Designing a minibinder against a bacterial HD-GYP domain-containing protein

Target sequence: MAGLVEMRDPYTAGHQVRVADLAVAIAKQMGLPEEQVHAIHLAGTVHDLGKIKIPAEILSKPGKITDLEFGLIKVHPQAGYDILKGINFPWPIALMVLQHHERFDGSGYPQGLKGEAILLEARILGVADMVEAMSSHRPYRPGLGIEIALAEITKQRGIYFDPQVVDACLALFCEQHYSFRI

Starting binder sequence: MMKELYKRVDFVALEIAKAQGKTKGLSEPEIKKAKKEIKKQLFNGYLNYYDDMDEDEKEEFLEFYKKVKNQ

Predicted complex (target, then binder):
């Protein structure tokens, strides 16, 4: 089954590049050391390696495809961790990827980590991932897509997202006029 | 779909190799060698999901996997 024209392949570089770029900008806005910023850049670049895309016609089949669907939805951070864990990184990249869907209030996955139990780099990556994803899901109103994303991270500040990370992200868009370049 | 995965893995392997090279002071030939090894490691990781692929995906994945192993 080749990747179908009707379905965006999650392996394209655009999303990952934009997420990594925003995550780096957030880290710099927070004043993090250069070495940590480099780690965040790499983690952002590789964070979606665990996503194995299923073509739309398989999704529409009754029955059997639900097992494969559940695998993609529930465990893609774990799959990314498993793919990366054997690689000798100078930073805990596999853990950052594992944790990037954890939520500050402990309602995330796959481990249900809460607060500062989540790596700071993963907390940054989670905000960058959410903002990029929400802003790109509004093709009919591109300017409103980012406004809706910023409203969501504001709403979830201190709930799903680390307040310091949210504040840095908001400062980038509202004070520094950051925009996704591609 | 497997073409895009191959391209993504190739790109990611280079970025990882560059990060290792920066930390260890690797030369360009050493980075190129590291990239090949990392690419093998990444494809080995995806083997865990081989049984979840359909028959066309399996065939295409094996083609790229053999190509990576023979580098």
């Amino acid at each position: 089954m080749a990747g179908l024209v009707e379905m965006r392949d999650p392996y394209t570089a655009g999303h990952q590049v934009r997420v990594a770029d925003l995550a780096v900008a957030i880290a710099k806005q927070m004043g993090l050391p250069e070495e940590q910023v480099h780690a965040i850049h790499l983690a952002g670049t590789v964070h979606d390696l665990g996503k194995i895309k299923i073509p739309a016609e398989i999704l529409s089949k009754p029955g059997k495809i639900t097992d494969l669907e559940f695998g993609l939805i529930k465990v893609h951070p774990q799959a990314g961790y498993d793919i990366l864990k054997g690689i000798n990184f100078p930073w805990p990249i596999a853990l950052m990827v594992l944790q990037h869907h954890e939520r500050f209030d402990g309602s995330g996955y796959p481990q249900g980590l809460k607060g500062e139990a989540i790596l700071l780099e993963a907390r940054i990556l989670g905000v960058a991932d959410m903002v990029e994803a929400m802003s790109s899901h509004r093709p009919y109103r591109p300017g409103l897509g980012i406004e809706i994303a910023l409203a969501e991270i504001t709403k979830q500040r201190g709930i799903y997202f680390d307040p310091q990370v949210v504040d840095a992200c908001l400062a980038l868009f509202c004070e520094q006029h950051y925009s996704f370049r591609i | 779909m497997m073409k895009e995965l191959y391209k993504r893995v190739d790109f990611v392997a280079l970025e990882i190799a560059k990060a290792q090279g920066k930390t260890k002071g690797l030369s360009e030939p050493e980075i190129k060698k590291a990239k090949k090894e990392i690419k093998k490691q990444l494809f080995n990781g995806y083997l865990n999901y081989y049984d979840d692929m359909d028959e066309d995906e399996k065939e295409e994945f094996l083609e790229f996997y053999k190509k990576v192993k023979n580098q």

All structures here were generated by a model, and all effects on binding were predicted from them rather than measured.

1. The starting binder, the first baseline, received E to K at position 15, I to G at 16, K to M at 22 and E to W at 57. E15 had rested against target T45, I16 against target I87 and F89, and K22 lightly against target H38; E57 had no steady partner. With these mutations, the binder was predicted to grip the target worse. Its pose shifted, and although M22 and W57 found contacts, K15 and G16 only grazed the target. Glycine probably cost both hydrophobic packing and helix stability, but its effect was not isolated.

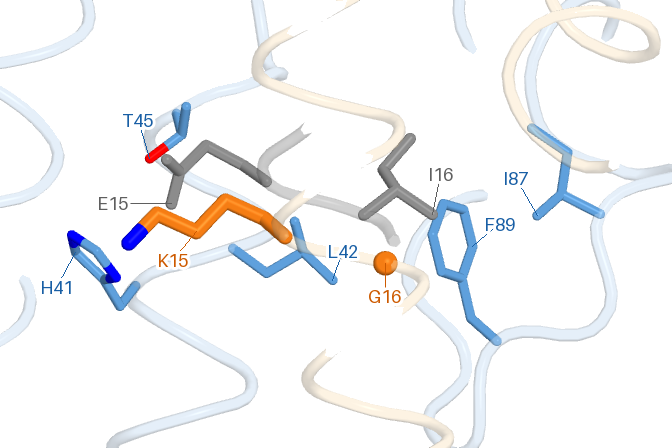
I to G at position 16 and E to K at 15, with old side chains gray, new ones orange, and target H41, L42, T45, I87 and F89 blue. Each close-up shows one of several predicted models, with close polar atoms joined by dashes; the discussion ignores those that don't recur across predictions.

2. This variant combined L to M at position 5, R to I at 8, I to E at 16 and L to I at 42. L5 and R8 had touched target Y11, R8 also reaching target Q16 and L49, while I16 and L42 had shared target I87. The computed consequence for complex formation was a large loss. No reliable pose emerged. Placing a charge against hydrophobic target I87 and F89 was one plausible cause among several.

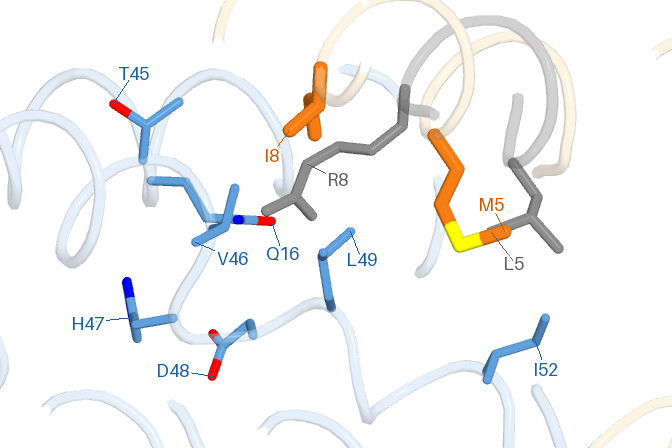
R to I at position 8 and L to M at 5, with target Q16, D48, L49 and I52.

3. The mutation Q to R at position 41 replaced a glutamine in the binder's second helix that had lain against target I87. The variant's predicted affinity decreased. Arginine kept that contact and added a hydrogen bond to the backbone of target G86, so the contacts did not explain the loss. An extra hydrogen bond was no guarantee of improvement.

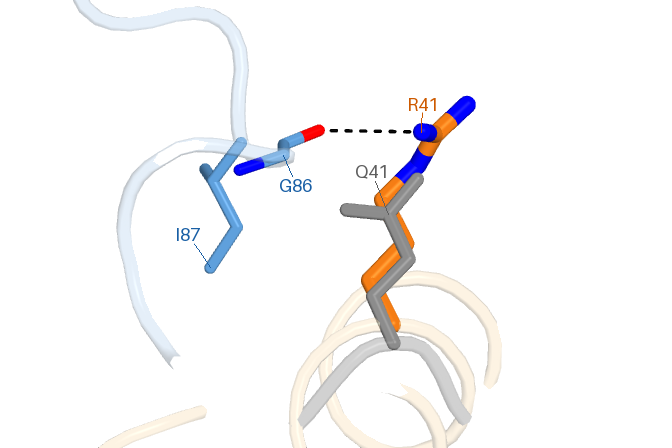
Q to R at position 41, with target G86 and I87.

4. Next came M to S at position 1 and A to S at 19. The binder's terminal M1 had leaned on target Y11 and I52, and A19, in the first helix, had brushed target L42 and W91. Modelled binding was better than that of the baseline, and both mutations were carried forward. S1 made only faint contacts, whereas S19 hydrogen-bonded to target H38 and settled against target L42. A small hydroxyl beside histidine offered a reasonable explanation, although neither serine was introduced alone.

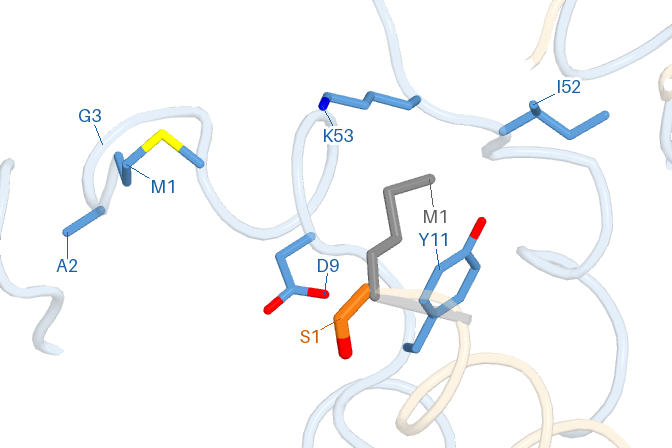
M to S at position 1, with target D9, Y11, I52 and K53.

5. The mutation S to W at position 1 replaced a serine that had only skimmed target D9 and Y11. With tryptophan there, the binder was expected to hold the target less well. W1 reached target I52, but binder L5 lost target Y11, and binder R8 lost its hydrogen bond to the backbone of target P10. Bulk at the terminus may have disturbed the neighbouring helix's contacts.

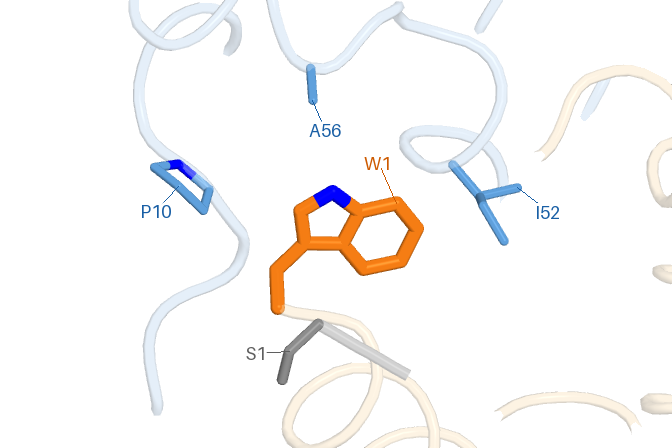
S to W at position 1, with target P10, I52 and A56.

6. This variant paired Q to I at position 20 with E to K at 37. Q20 had made glancing contact with target N88, and E37 had no steady partner. The pair made no appreciable difference to predicted complex formation and was not kept. I20 only brushed target I87, N88 and P90, K37 stayed unengaged, and binder E4 and R8 lost some contacts. Neither mutated position appeared to bear much of the interface.

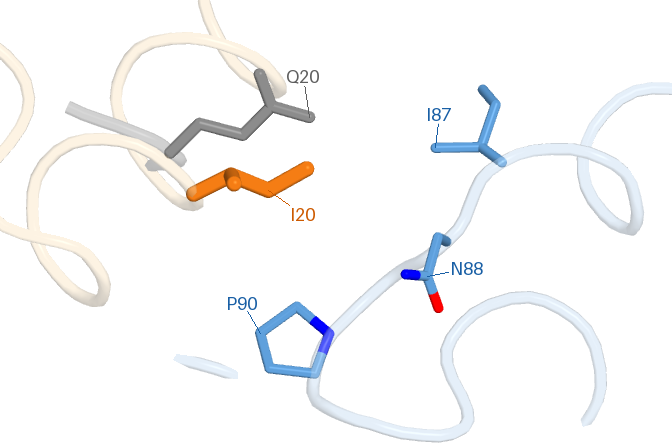
Q to I at position 20, with target I87, N88 and P90.

7. The first helix received E to L at position 4 and V to W at 12. E4 had touched target Y11, and V12 had sat against target V46 and L49. The variant's computed affinity was maintained, and the baseline stayed. W12 kept valine's partners and hydrogen-bonded to target Q16 and the backbone of target T45. However, L4 hardly engaged the target, and binder R8 lost its bonds to the backbone of target P10 and D48. Gains and losses may have cancelled.

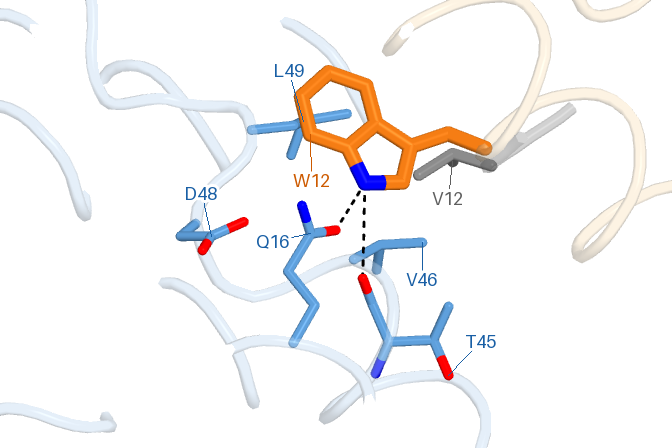
V to W at position 12, with target Q16, T45, V46 and L49.

8. Here the mutations were E to R at position 4 and L to F at 42, where the old residues had met target Y11 and I87, respectively. Predicted binding was worse than that of the baseline. R4 lay along target Y11, T12 and A13, and F42 touched target L84 and I87, but the pose shifted and binder R8 lost target Y11 and D48. The new side chains may have fitted only by displacing the binder.

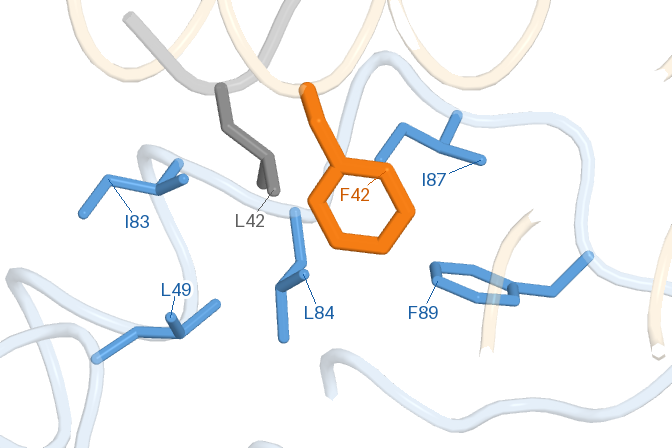
L to F at position 42, with target L49, I83, L84, I87 and F89.

9. This variant carried E to Y at position 4, R to V at 8, E to Y at 15 and T to L at 23. Binder R8 had hydrogen-bonded to the backbone of target P10 and D48. E4 had touched target Y11, E15 target T45, and T23, faintly, target W91. With these mutations, the modelled grip was far weaker. The binder could not be placed with confidence. Stripping the charged side chains from this stretch of helix may have been responsible, but no single mutation could be blamed.

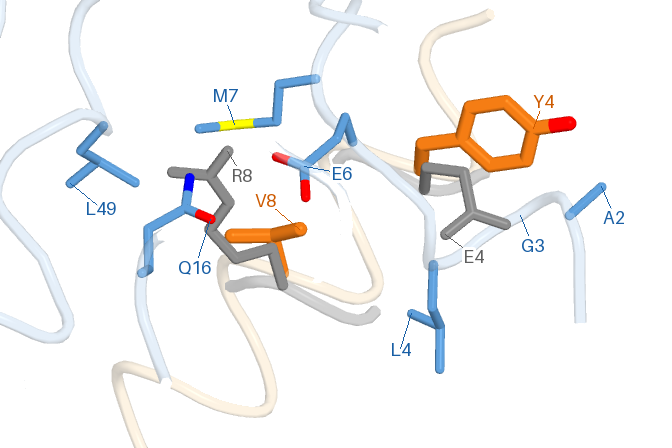
R to V at position 8 and E to Y at 4, with target E6, M7, Q16 and L49.

10. The next set was F to V at position 11, I to L at 16, D to W at 54 and E to Q at 57. F11 had contacted target V17, and I16 target V46, I87 and F89. D54 had grazed target K53, with which E57 formed a salt bridge. The predicted result for complex formation was a large loss. No dependable pose was found. Reshaping hydrophobic contacts while removing the acids near that lysine probably gave up too much at once.

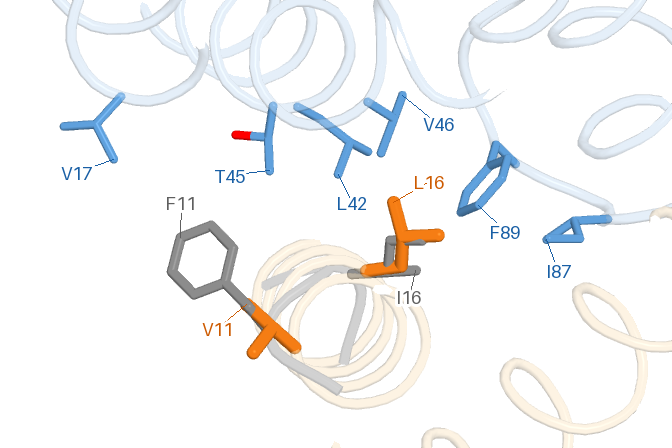
I to L at position 16 and F to V at 11, with target V17, V46, I87 and F89.

11. This variant combined L to I at position 5, K to Y at 35, L to I at 42 and K to R at 66. L5 had touched target Y11 and binder L42 target I87; neither lysine had a steady partner. Predicted affinity decreased sharply. I5 met target I52, while Y35 and R66 remained unengaged. I42 only skimmed target L49, I83 and I87, and binder I16 lost I87. Isoleucine branches closer to the backbone than leucine, which may have loosened this hydrophobic cluster.

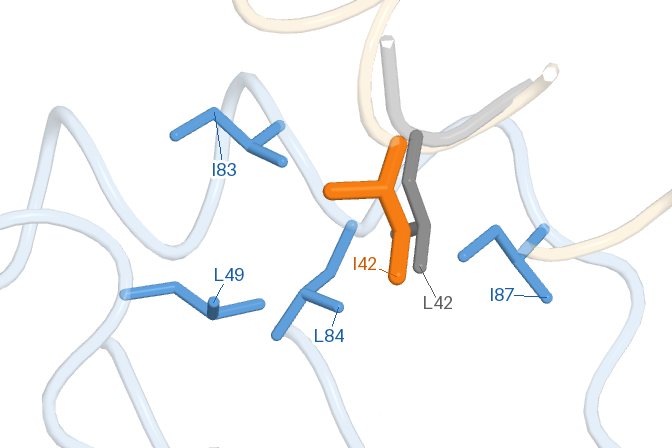
L to I at position 42, with target L49, I83, L84 and I87.

12. The mutation V to A at position 12 shortened a side chain that had rested on target V46 and L49. Computed binding was better than that of the baseline, and alanine was carried forward. A12 retained target L49 and binder F11 gained target T45, although contacts with target P10 and Y11 were lost. Alanine favors helices more than valine and may have let this helix seat better. Size alone was an unlikely explanation, since tryptophan had been tolerated in variant 7.

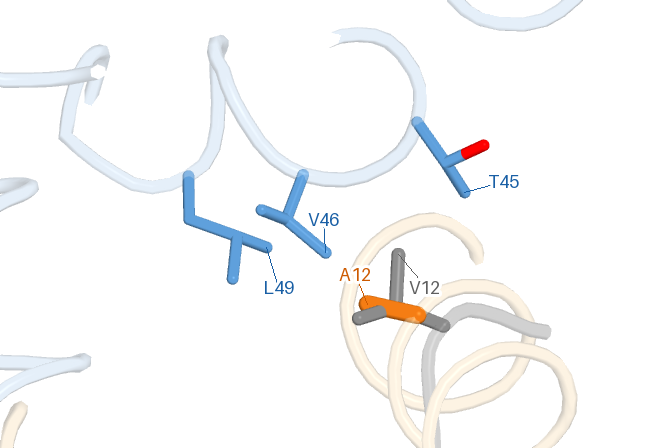
V to A at position 12, with target T45, V46 and L49.

13. Next came K to L at position 3, G to Q at 45, D to L at 52 and M to F at 53. K3 had no steady contact, G45 had brushed target I83, and D52 and M53 had brushed target K53. With these mutations, the binder was predicted to grip better, and all four entered the baseline. Q45 lay against target I83 and F53, in a loop, against target I52. L3 and L52 had no steady partners, and binder Y49 lost a hydrogen bond to target D82. Covering the two isoleucines plausibly helped, as might replacing a helical glycine, but the contributions were not separated.

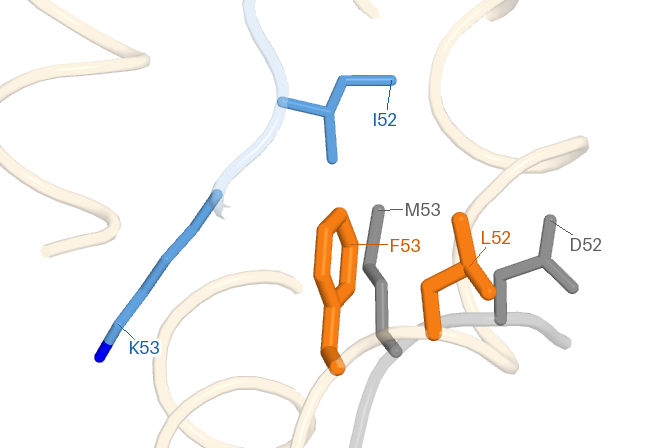
D to L at position 52 and M to F at 53, with target I52 and K53.

14. This variant paired R to W at position 8 with E to L at 15. Binder R8 had lain against target D48 and L49 and hydrogen-bonded to the backbone of target K51; E15 had touched target T45. The modelled effect on complex formation was a large loss. W8 spread across target Y11, A13, Q16, T45 and L49 without that bond. L15 met target T45 and L42, while binder S19 lost its contact with the latter. Broader packing apparently could not replace the polar side chains.

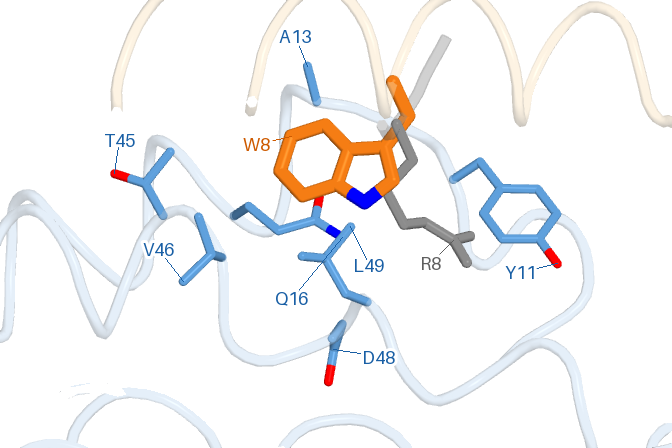
R to W at position 8, with target Y11, A13, Q16, T45 and L49.

15. The mutation R to Q at position 8 changed only the arginine that had engaged target D48, L49 and K51. The variant's expected affinity was maintained, and the baseline kept arginine. Q8 touched target Y11 and L49 and hydrogen-bonded to the backbone of target D48. This suggested that the positive charge was dispensable when a flexible polar side chain could still reach the target backbone.

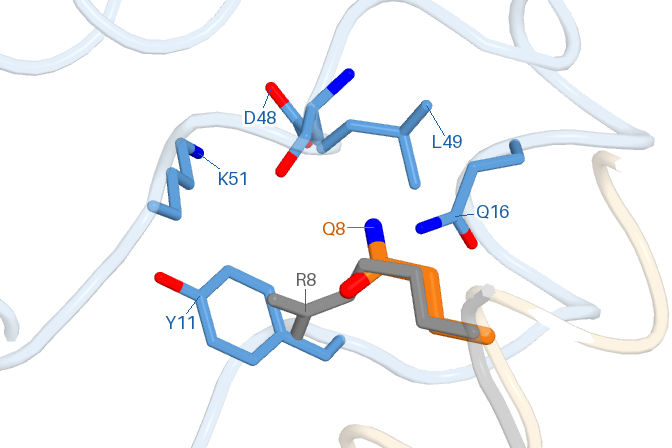
R to Q at position 8, with target Y11, D48, L49 and K51.

16. The mutation Y to R at position 46 replaced a second-helix tyrosine that had pressed against target I52 and I83 and hydrogen-bonded to the backbone of target L49. Predicted binding was far worse than that of the baseline. No trustworthy pose remained. Arginine can donate hydrogen bonds, but it probably could not stand in for a rigid ring that covered hydrophobic residues while positioning a hydroxyl.

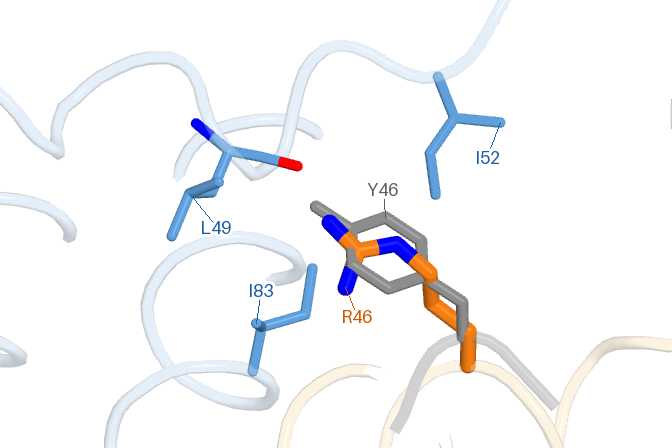
Y to R at position 46, laid onto the baseline's pose, with target L49, I52 and I83.

The best design was variant 13, predicted to bind far better than the starting binder, through a confidently modelled interface. It carried S1, L3, A12, S19, Q45, L52 and F53.

Final binder sequence: SMLELYKRVDFAALEIAKSQGKTKGLSEPEIKKAKKEIKKQLFNQYLNYYDLFDEDEKEEFLEFYKKVKNQ

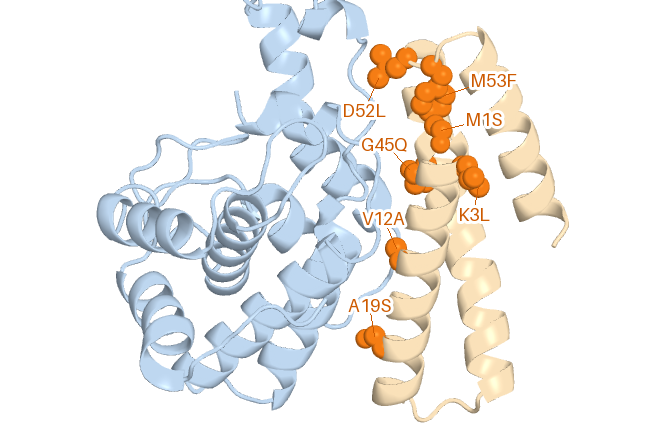
The whole final complex, with the target pale blue, the binder pale orange and side chains that differ from the start as orange spheres.

The predictions favored a binder that covered the target's hydrophobic V46, L49, I52, I83, I87 and F89 with well-fitted side chains. On the binder, that meant aliphatic I16 and L42, aromatic Y46, Y49 and F53, and Q45 beside target I83. Single mutations gave the clearest support to tyrosine at 46 and to alanine over valine at 12. Around this core, the favored design placed F11 and E15 on target T45, a flexible hydrogen-bond donor at position 8, a small hydroxyl at 19 near target H38, and an acid at 57 opposite target K53.

The predictions disfavored tryptophan at binder position 1 and arginine at 41 or 46. Less certainly, because the mutations came in groups, they also disfavored replacing I16 or L42 and putting hydrophobic residues at 8 or 15. Added contacts often failed to improve predicted binding when existing ones were lost in exchange.